Client: What is the target?

Consultant: It is a cupin-superfamily protein annotated as mannose-6-phosphate isomerase, possibly just one domain of it. The binder is an antibody Fv, with a heavy chain (HC) and a light chain (LC).

Client: Here is the target sequence: MVYQINIEKETLNNNYFRKVLNTTNTQQLVVMSIKPGENIPSEIHPKIDQFIRVEKGNIIAKINGIETNKLSDGDAIMIPANTQHEIINPSTTEHCKLYTIYSPPNHPPNRVDIEKPKEDEHEDEKYEKKYLKYKNKYLLLKKSEQ

And the starting antibody: VH: QVQLVQSGAEVKKPGESVKVSCKASGYTFTRHVMHWVRQAPGQGLEWMGWIFPKKGYTQYNEKFKGRVTITADKSTSTAYMELSSLRSEDTAVYYCARLGKNGLYWGQGTTVTVSS VL: DIQMTQSPSSLSASVGDRVTITCKASQNILKLLAWYQQKPGKAPKLLISSASKLQSGVPSRFSGSGSGTDFTLTISSLQPEDFATYFCQQLASHVQTFGQGTKVEIK

In silico complex, binder last:
Amino acid sequence: MVYQINIEKETLNNNYFRKVLNTTNTQQLVVMSIKPGENIPSEIHPKIDQFIRVEKGNIIAKINGIETNKLSDGDAIMIPANTQHEIINPSTTEHCKLYTIYSPPNHPPNRVDIEKPKEDEHEDEKYEKKYLKYKNKYLLLKKSEQ
Amino acid sequence: QVQLVQSGAEVKKPGESVKVSCKASGYTFTRHVMHWVRQAPGQGLEWMGWIFPKKGYTQYNEKFKGRVTITADKSTSTAYMELSSLRSEDTAVYYCARLGKNGLYWGQGTTVTVSS
Amino acid sequence: DIQMTQSPSSLSASVGDRVTITCKASQNILKLLAWYQQKPGKAPKLLISSASKLQSGVPSRFSGSGSGTDFTLTISSLQPEDFATYFCQQLASHVQTFGQGTKVEIK
Repeated sequence: MVYQINIEKETLNNNYFRKVLNTTNTQQLVVMSIKPGENIPSEIHPKIDQFIRVEKGNIIAKINGIETNKLSDGDAIMIPANTQHEIINPSTTEHCKLYTIYSPPNHPPNRVDIEKPKEDEHEDEKYEKKYLKYKNKYLLLKKSEQ
Repeated sequence: QVQLVQSGAEVKKPGESVKVSCKASGYTFTRHVMHWVRQAPGQGLEWMGWIFPKKGYTQYNEKFKGRVTITADKSTSTAYMELSSLRSEDTAVYYCARLGKNGLYWGQGTTVTVSS
Repeated sequence: DIQMTQSPSSLSASVGDRVTITCKASQNILKLLAWYQQKPGKAPKLLISSASKLQSGVPSRFSGSGSGTDFTLTISSLQPEDFATYFCQQLASHVQTFGQGTKVEIK
């Protein structure tokens, strides 16, 4: 079935973390909105190429553990299969609106994630949050002994 | 602190196999690719392959075609590299290396000596 | 596969010298390149990521530059502890490759 849209408008108007717009046998079009400081967690697709284009805002792609240059409005990156990648919104205030094309499809055809799923949360961020919580608890206990 | 602690040195004969272990700590083992890299005496670094422990995905250097097997045990946070049909030119230091935030973070190395 | 060619294979230098090591990729790898230092009997140590990002605890005399296919590691004033072998690594591909290494020796 032919699918025709204004991808700029669909991307800018999307407020969901992830929404699949269309799926064929060989391609899948997805729009995403990444909150300030949020990420698309690190992943490897063994047989899927992923194209990403930023419509508004900024991302940093980490490719095999190291950062690319920041991508902003109109910038794109194509991530080949078998490449570990993470997509980070470095802004503290602005959402990033992007669309991505998986070749072949990655997600179920009707997938919508209103918010970032908990399983997609970056594990290093969880570890860092736990460390900071423990550090603060230690400092409070130390003060109480004075 | 990220730590990669490898098994001890091995002495092997041609035709045998060796299995080197790499126990990881200080990070989420399943979320990071683990590489295996070797270095023959006086030589450069030679990439052998990687594993993504979360999904069990592997990629191997074609040079080792059919001789290398990389595995991971998620319950013990331990990666393994097995090299079969050993030859004298397989004498090397074998490293595990975690793909980290900024590049590779290396284990201490395991010396494998193959001699008749 | 992406080939990484380092130059020179070895060099002799004196303390205080400026040392330049180059790495050339067979394909555009953006800035997805790391530099490692290796001393005899030791594992490689990460010096620079993303072509130019100096790692914590690495002296400021080390610097990296380049993008695309041509990359440079520079030691602005060589120190005694810098006599070692240096490797580049590309991280743009799922198949990893290293440069063959550059041995920096005392003159």

Where is the site?

Consultant: Mostly on loops, around target I44 and P46, the stretch from I63 to N69, the turn from P80 to Q84, and an acidic segment near D120. Numbering runs sequentially along each chain, without an antibody scheme. Every structure and every effect on binding discussed here is computed, not measured. Each mutant is compared with the template, the best design so far.

Client: What happens with HC F52R and HC K55F, both in CDR-H2?

Consultant: The pair is predicted to diminish binding sharply. HC F52 rests against target I44, while HC K55 has no lasting contact. The mutant cannot be placed reliably on the target. Replacing an aromatic ring with a charge beside isoleucine is a plausible cause, but the two mutations are not separated.

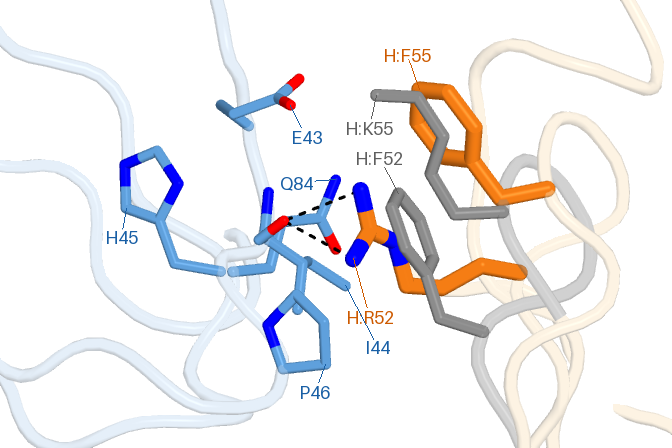
HC F52R and K55F near target I44, H45 and P46, with old side chains gray, new ones orange and target residues blue. Each close-up shows one of several predicted models, with close polar atoms joined by dashes; the discussion ignores those that don't recur across predictions.

Client: And HC G103S in CDR-H3 with LC L32Y in CDR-L1?

Consultant: Expect these to hurt badly. HC G103 only grazes target I66, whereas LC L32 nestles against I63 and I66. Both replacements add bulk and a hydroxyl near this hydrophobic patch, so either might crowd it. The mutant's position is too uncertain to tell.

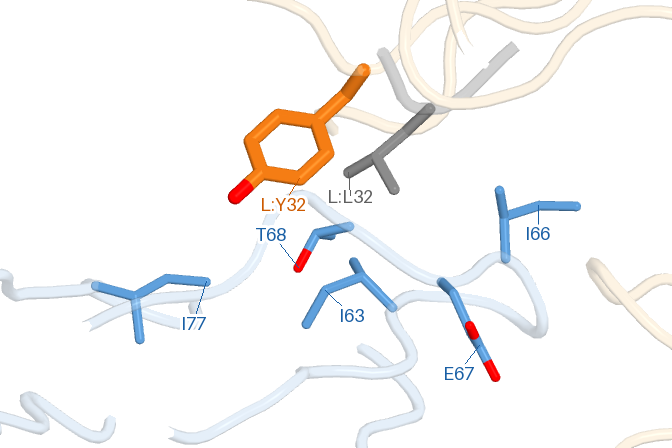
LC L32Y beside target I63, I66, E67 and T68.

Client: What about LC L32K with LC L91Y?

Consultant: A large loss of binding is predicted. LC L91, in CDR-L3, touches target N64 and I66 and hydrogen-bonds to N64 through its backbone. This mutant therefore replaces both leucines that meet I66, one with a charge and one with a broad ring. No dependable binding geometry emerges, and the blame cannot be divided.

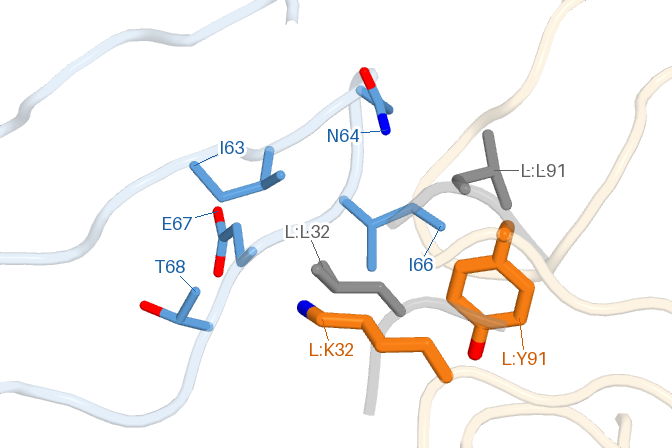
LC L91Y and L32K around target I63, N64 and I66.

Client: How do LC S49V and LC H94N fare?

Consultant: Together they are predicted to boost binding. At framework position LC 49, serine hardly reaches target I66, while valine offers it a hydrophobic surface. In CDR-L3, H94 lies against target N82, and the smaller asparagine hydrogen-bonds to the backbone of A81. The backbone of HC T58 also gains a hydrogen bond to N82. Either mutation could be responsible, and both enter the template.

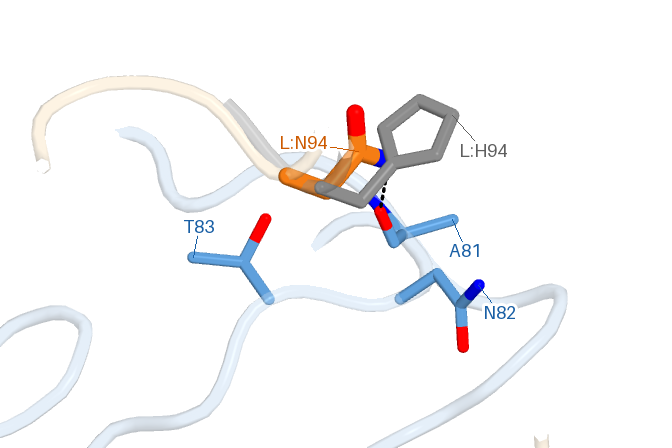
LC H94N next to target A81, N82 and T83.

Client: From that template, what do LC L32F and LC V49M do?

Consultant: They are expected to hurt severely. LC L32 now contacts target I63, I66 and T68, and LC V49 meets I66. The mutant has no trustworthy placement. Both replacements are hydrophobic, which suggests that this patch is also selective about size or shape.

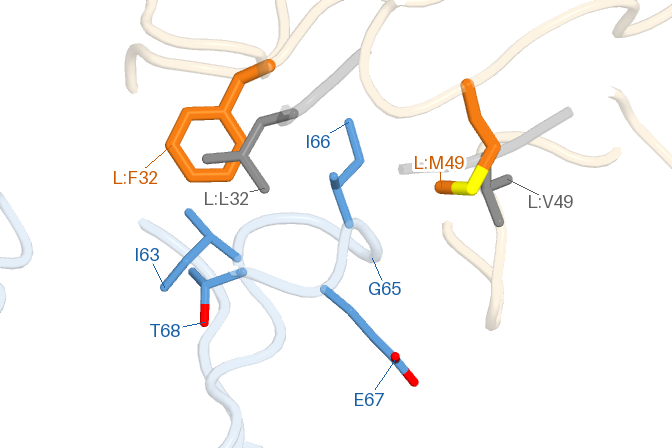
LC L32F and V49M around target I63, I66 and T68.

Client: What about HC V33F alone, in CDR-H1?

Consultant: It is predicted to diminish binding greatly. Valine only brushes target I44 and Q84, and phenylalanine presses against both. The added contact does not explain the loss, though the ring may be too large for the space and shift the antibody.

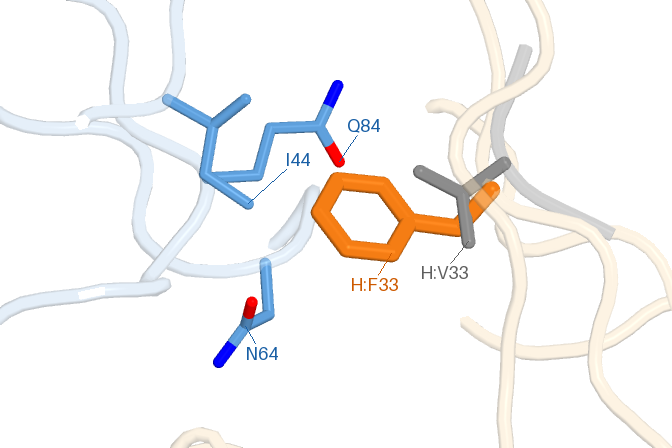
HC V33F near target I44, N64 and Q84, with the old binder overlaid on the new pose.

Client: And HC H32R in CDR-H1 with LC L32N?

Consultant: This combination is expected to hurt a great deal, and its binding geometry is unresolved. HC H32 has no consistent contact in this template, while LC L32 covers target I63, I66 and T68. A short polar amide would cover the isoleucines poorly, although the arginine may contribute too.

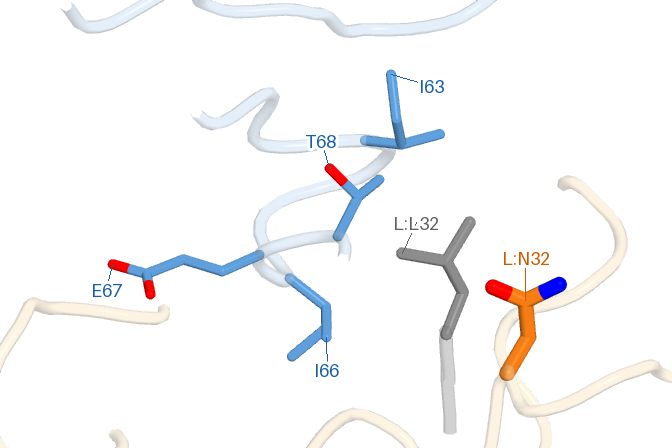
LC L32N facing target I63, I66, E67 and T68.

Client: What comes of HC R31G in CDR-H1 and LC S50N in CDR-L2?

Consultant: Binding is predicted to diminish steeply. HC R31 leans on target H122, whereas the glycine makes a backbone hydrogen bond to Q84. The asparagine keeps LC S50's hydrogen bond to the E67 backbone and adds contact with I66. Meanwhile, LC K31 loses its hold on target T68 and N69. The antibody seems to shift, but either mutation could cause that.

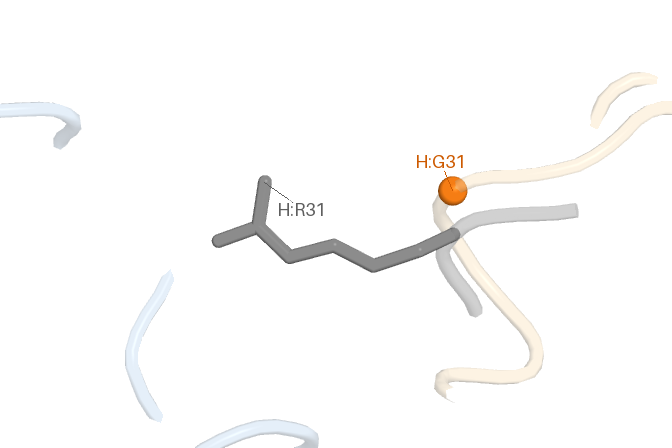
HC R31G, with the old binder overlaid on the new pose and no target residue close enough to draw.

Client: How about HC Q59Y, in CDR-H2?

Consultant: That one is expected to help. Glutamine hydrogen-bonds to target N82, while tyrosine lies against it. The HC T58 backbone bond to N82 also disappears. A flat ring against the asparagine is apparently worth more here than those polar links. HC Y59 joins the template.

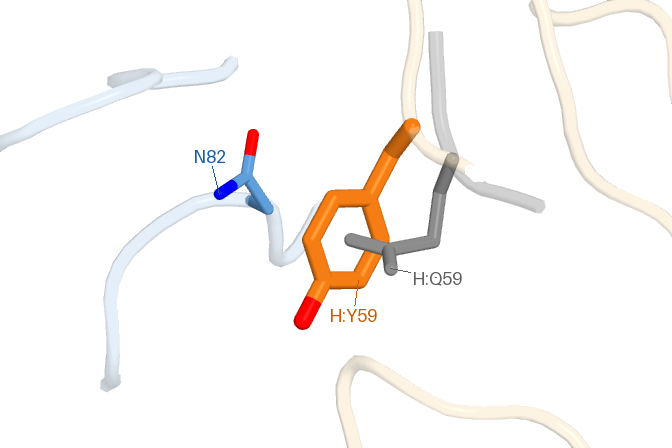
HC Q59Y beside target N82.

Client: What do HC H32Y and LC K31N do?

Consultant: The prediction is that they boost binding. HC H32 hydrogen-bonds to target D124 in this template, and tyrosine finds no regular partner. In CDR-L1, K31 touches target T68 and N69 and hydrogen-bonds to N69. Asparagine keeps the T68 contact and bonds to the E67 backbone instead. A short amide holding the main chain may suit this loop better than a flexible lysine, but neither mutation is isolated. Both are carried forward.

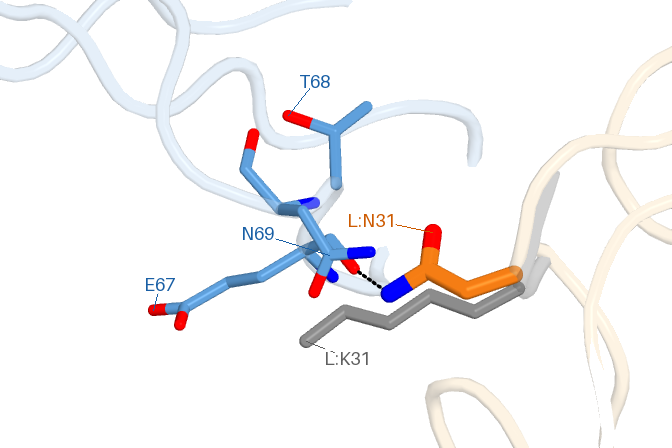
LC K31N alongside target E67, T68 and N69.

Client: And HC L99T, in CDR-H3?

Consultant: Predicted binding is essentially unchanged. Leucine sits against target N64 and G65, whereas threonine hydrogen-bonds to Q84, and LC Q96 picks up contact with N64. The gains may simply offset the loss. The template keeps leucine.

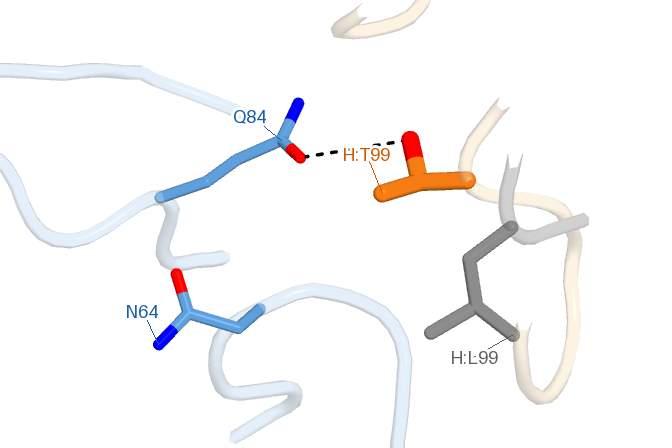
HC L99T near target N64 and Q84, with the old binder overlaid on the new pose.

Client: What about LC K53R, in CDR-L2?

Consultant: It is expected neither to help nor to hurt. Lysine and arginine both form a salt bridge with target E67, so either positive group seems adequate. Lysine stays.

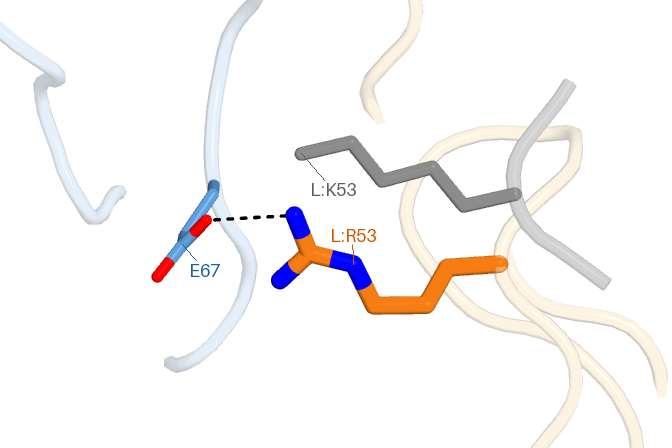
LC K53R opposite target E67.

Client: How does HC L104Y in CDR-H3 do with LC V95P in CDR-L3?

Consultant: Little change in binding is predicted. Neither position holds the target before or after, but other contacts rearrange. LC S93 loses its backbone bond to target N64, and LC N94 trades its A81 bond and its resting contact with N82 for a bond to the N82 backbone. HC Y57 gains contact with I44, and LC Q96 with N64. These shifts appear to cancel, and neither mutation is kept.

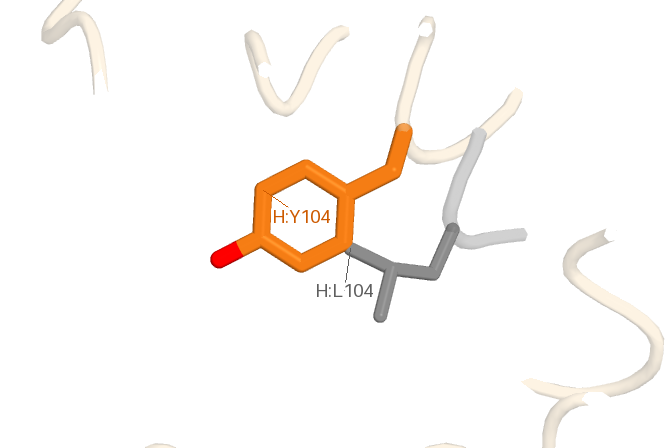
HC L104Y, with no target residue near enough to draw.

Client: And LC L32M by itself?

Consultant: It is predicted to diminish binding drastically. Methionine reaches the same target residues as leucine, I63, I66 and T68, so the contacts alone do not explain it. Tyrosine, lysine, phenylalanine and asparagine here all came with a second mutation, but this mutant isolates the position. The likeliest inference is that leucine's branched shape fits particularly well.

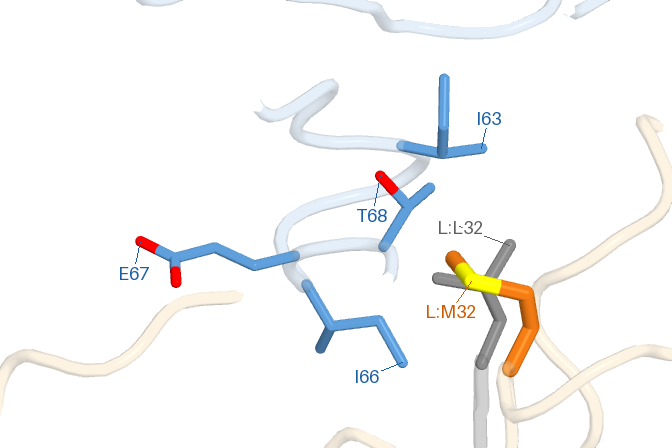
LC L32M against target I63, I66 and T68.

Client: What does LC S50A do?

Consultant: It is expected to hurt heavily. Serine hydrogen-bonds to the backbone of target E67, while alanine lacks the hydroxyl and only skims I66 and E67. HC R31 gains contact with D124, evidently without compensating. The serine's bond looks important, though it may not be the whole story, since the earlier asparagine mutant kept it and also fared poorly, alongside another mutation.

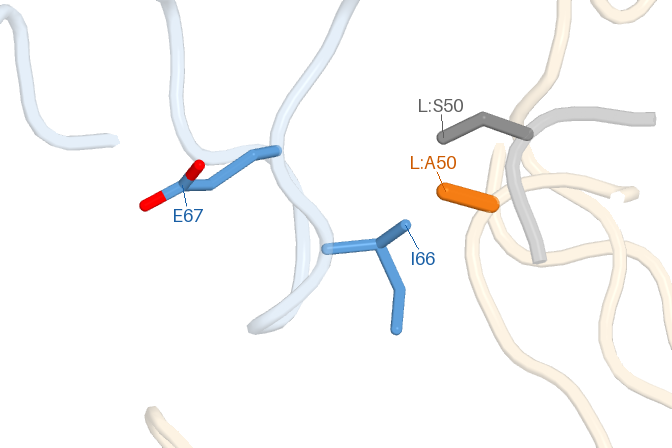
LC S50A beside target I66 and E67.

Client: And LC L33S, in CDR-L1?

Consultant: The expected effect is about neutral. Both leucine and serine make only glancing contact with target I66, which may explain the tolerance. A salt bridge appears between HC K101 and target E128, without a net predicted benefit. The template is unchanged.

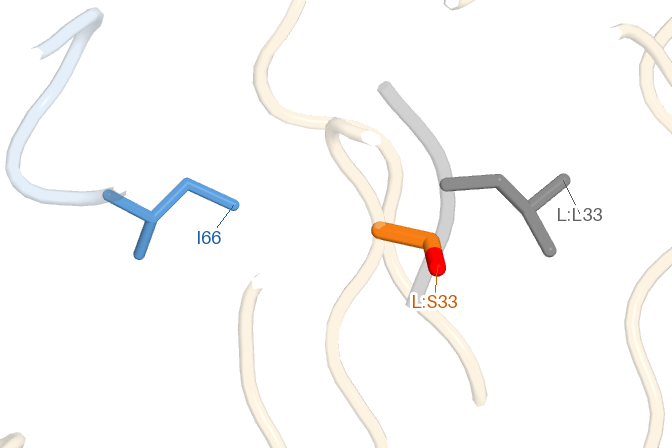
LC L33S near target I66.

Client: What happens with HC Y59D?

Consultant: This is predicted to diminish binding. Tyrosine lies against target N82, but aspartate scarcely reaches it, and LC N94 loses its bond to the A81 backbone. Together with the glutamine comparison, this suggests that the position benefits from a broad surface reaching N82. Tyrosine stays.

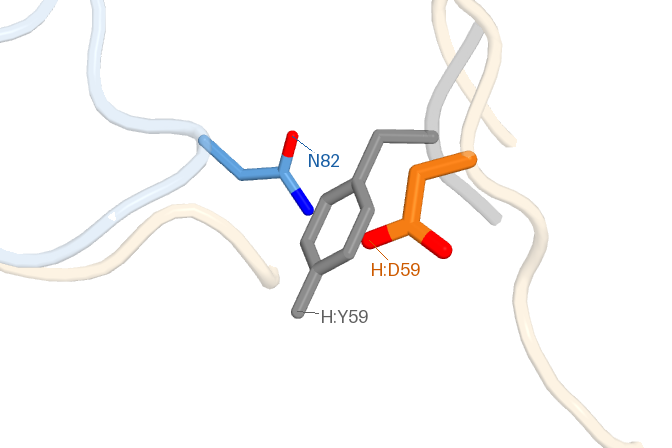
HC Y59D next to target N82.

Client: Which design is best overall?

Consultant: The template carrying HC H32Y and Q59Y with LC K31N, S49V and H94N. It is predicted to bind far better than the starting antibody, and its modelled interface is confident.

Its sequence is: VH: QVQLVQSGAEVKKPGESVKVSCKASGYTFTRYVMHWVRQAPGQGLEWMGWIFPKKGYTYYNEKFKGRVTITADKSTSTAYMELSSLRSEDTAVYYCARLGKNGLYWGQGTTVTVSS VL: DIQMTQSPSSLSASVGDRVTITCKASQNILNLLAWYQQKPGKAPKLLIVSASKLQSGVPSRFSGSGSGTDFTLTISSLQPEDFATYFCQQLASNVQTFGQGTKVEIK

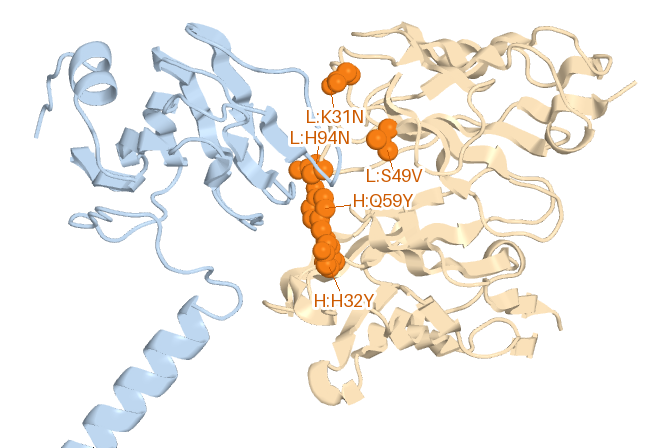
The whole final complex, with the target pale blue, the binder pale orange and side chains that differ from the start as orange spheres.

Client: So what does this target want from a binder?

Consultant: The predictions favor closely fitted aliphatic side chains around target I63 and I66, above all leucine at LC 32, accompanied by LC L91 and V49. Along the same loop, they favor small polar groups bonding to the E67 backbone, from LC S50 and N31, while lysine or arginine at LC 53 pairs with its side chain. The backbones of LC L91 and S93 hold target N64.

The best design also sets aromatics, HC W50, F52 and Y57, against target I44 and P46, and HC K54 bonds to the D120 backbone. At target N82, the predictions favor a ring at HC 59, with LC N94 nearby bonding to the A81 backbone. Support for LC N31, V49 and N94 comes only from paired mutations.

They argue against replacing LC L32, even with methionine, removing the hydroxyl at LC 50, placing a bulky ring at HC 33 or putting aspartate at HC 59. HC 99 and LC 33 tolerate the smaller polar residues tried, without a predicted gain.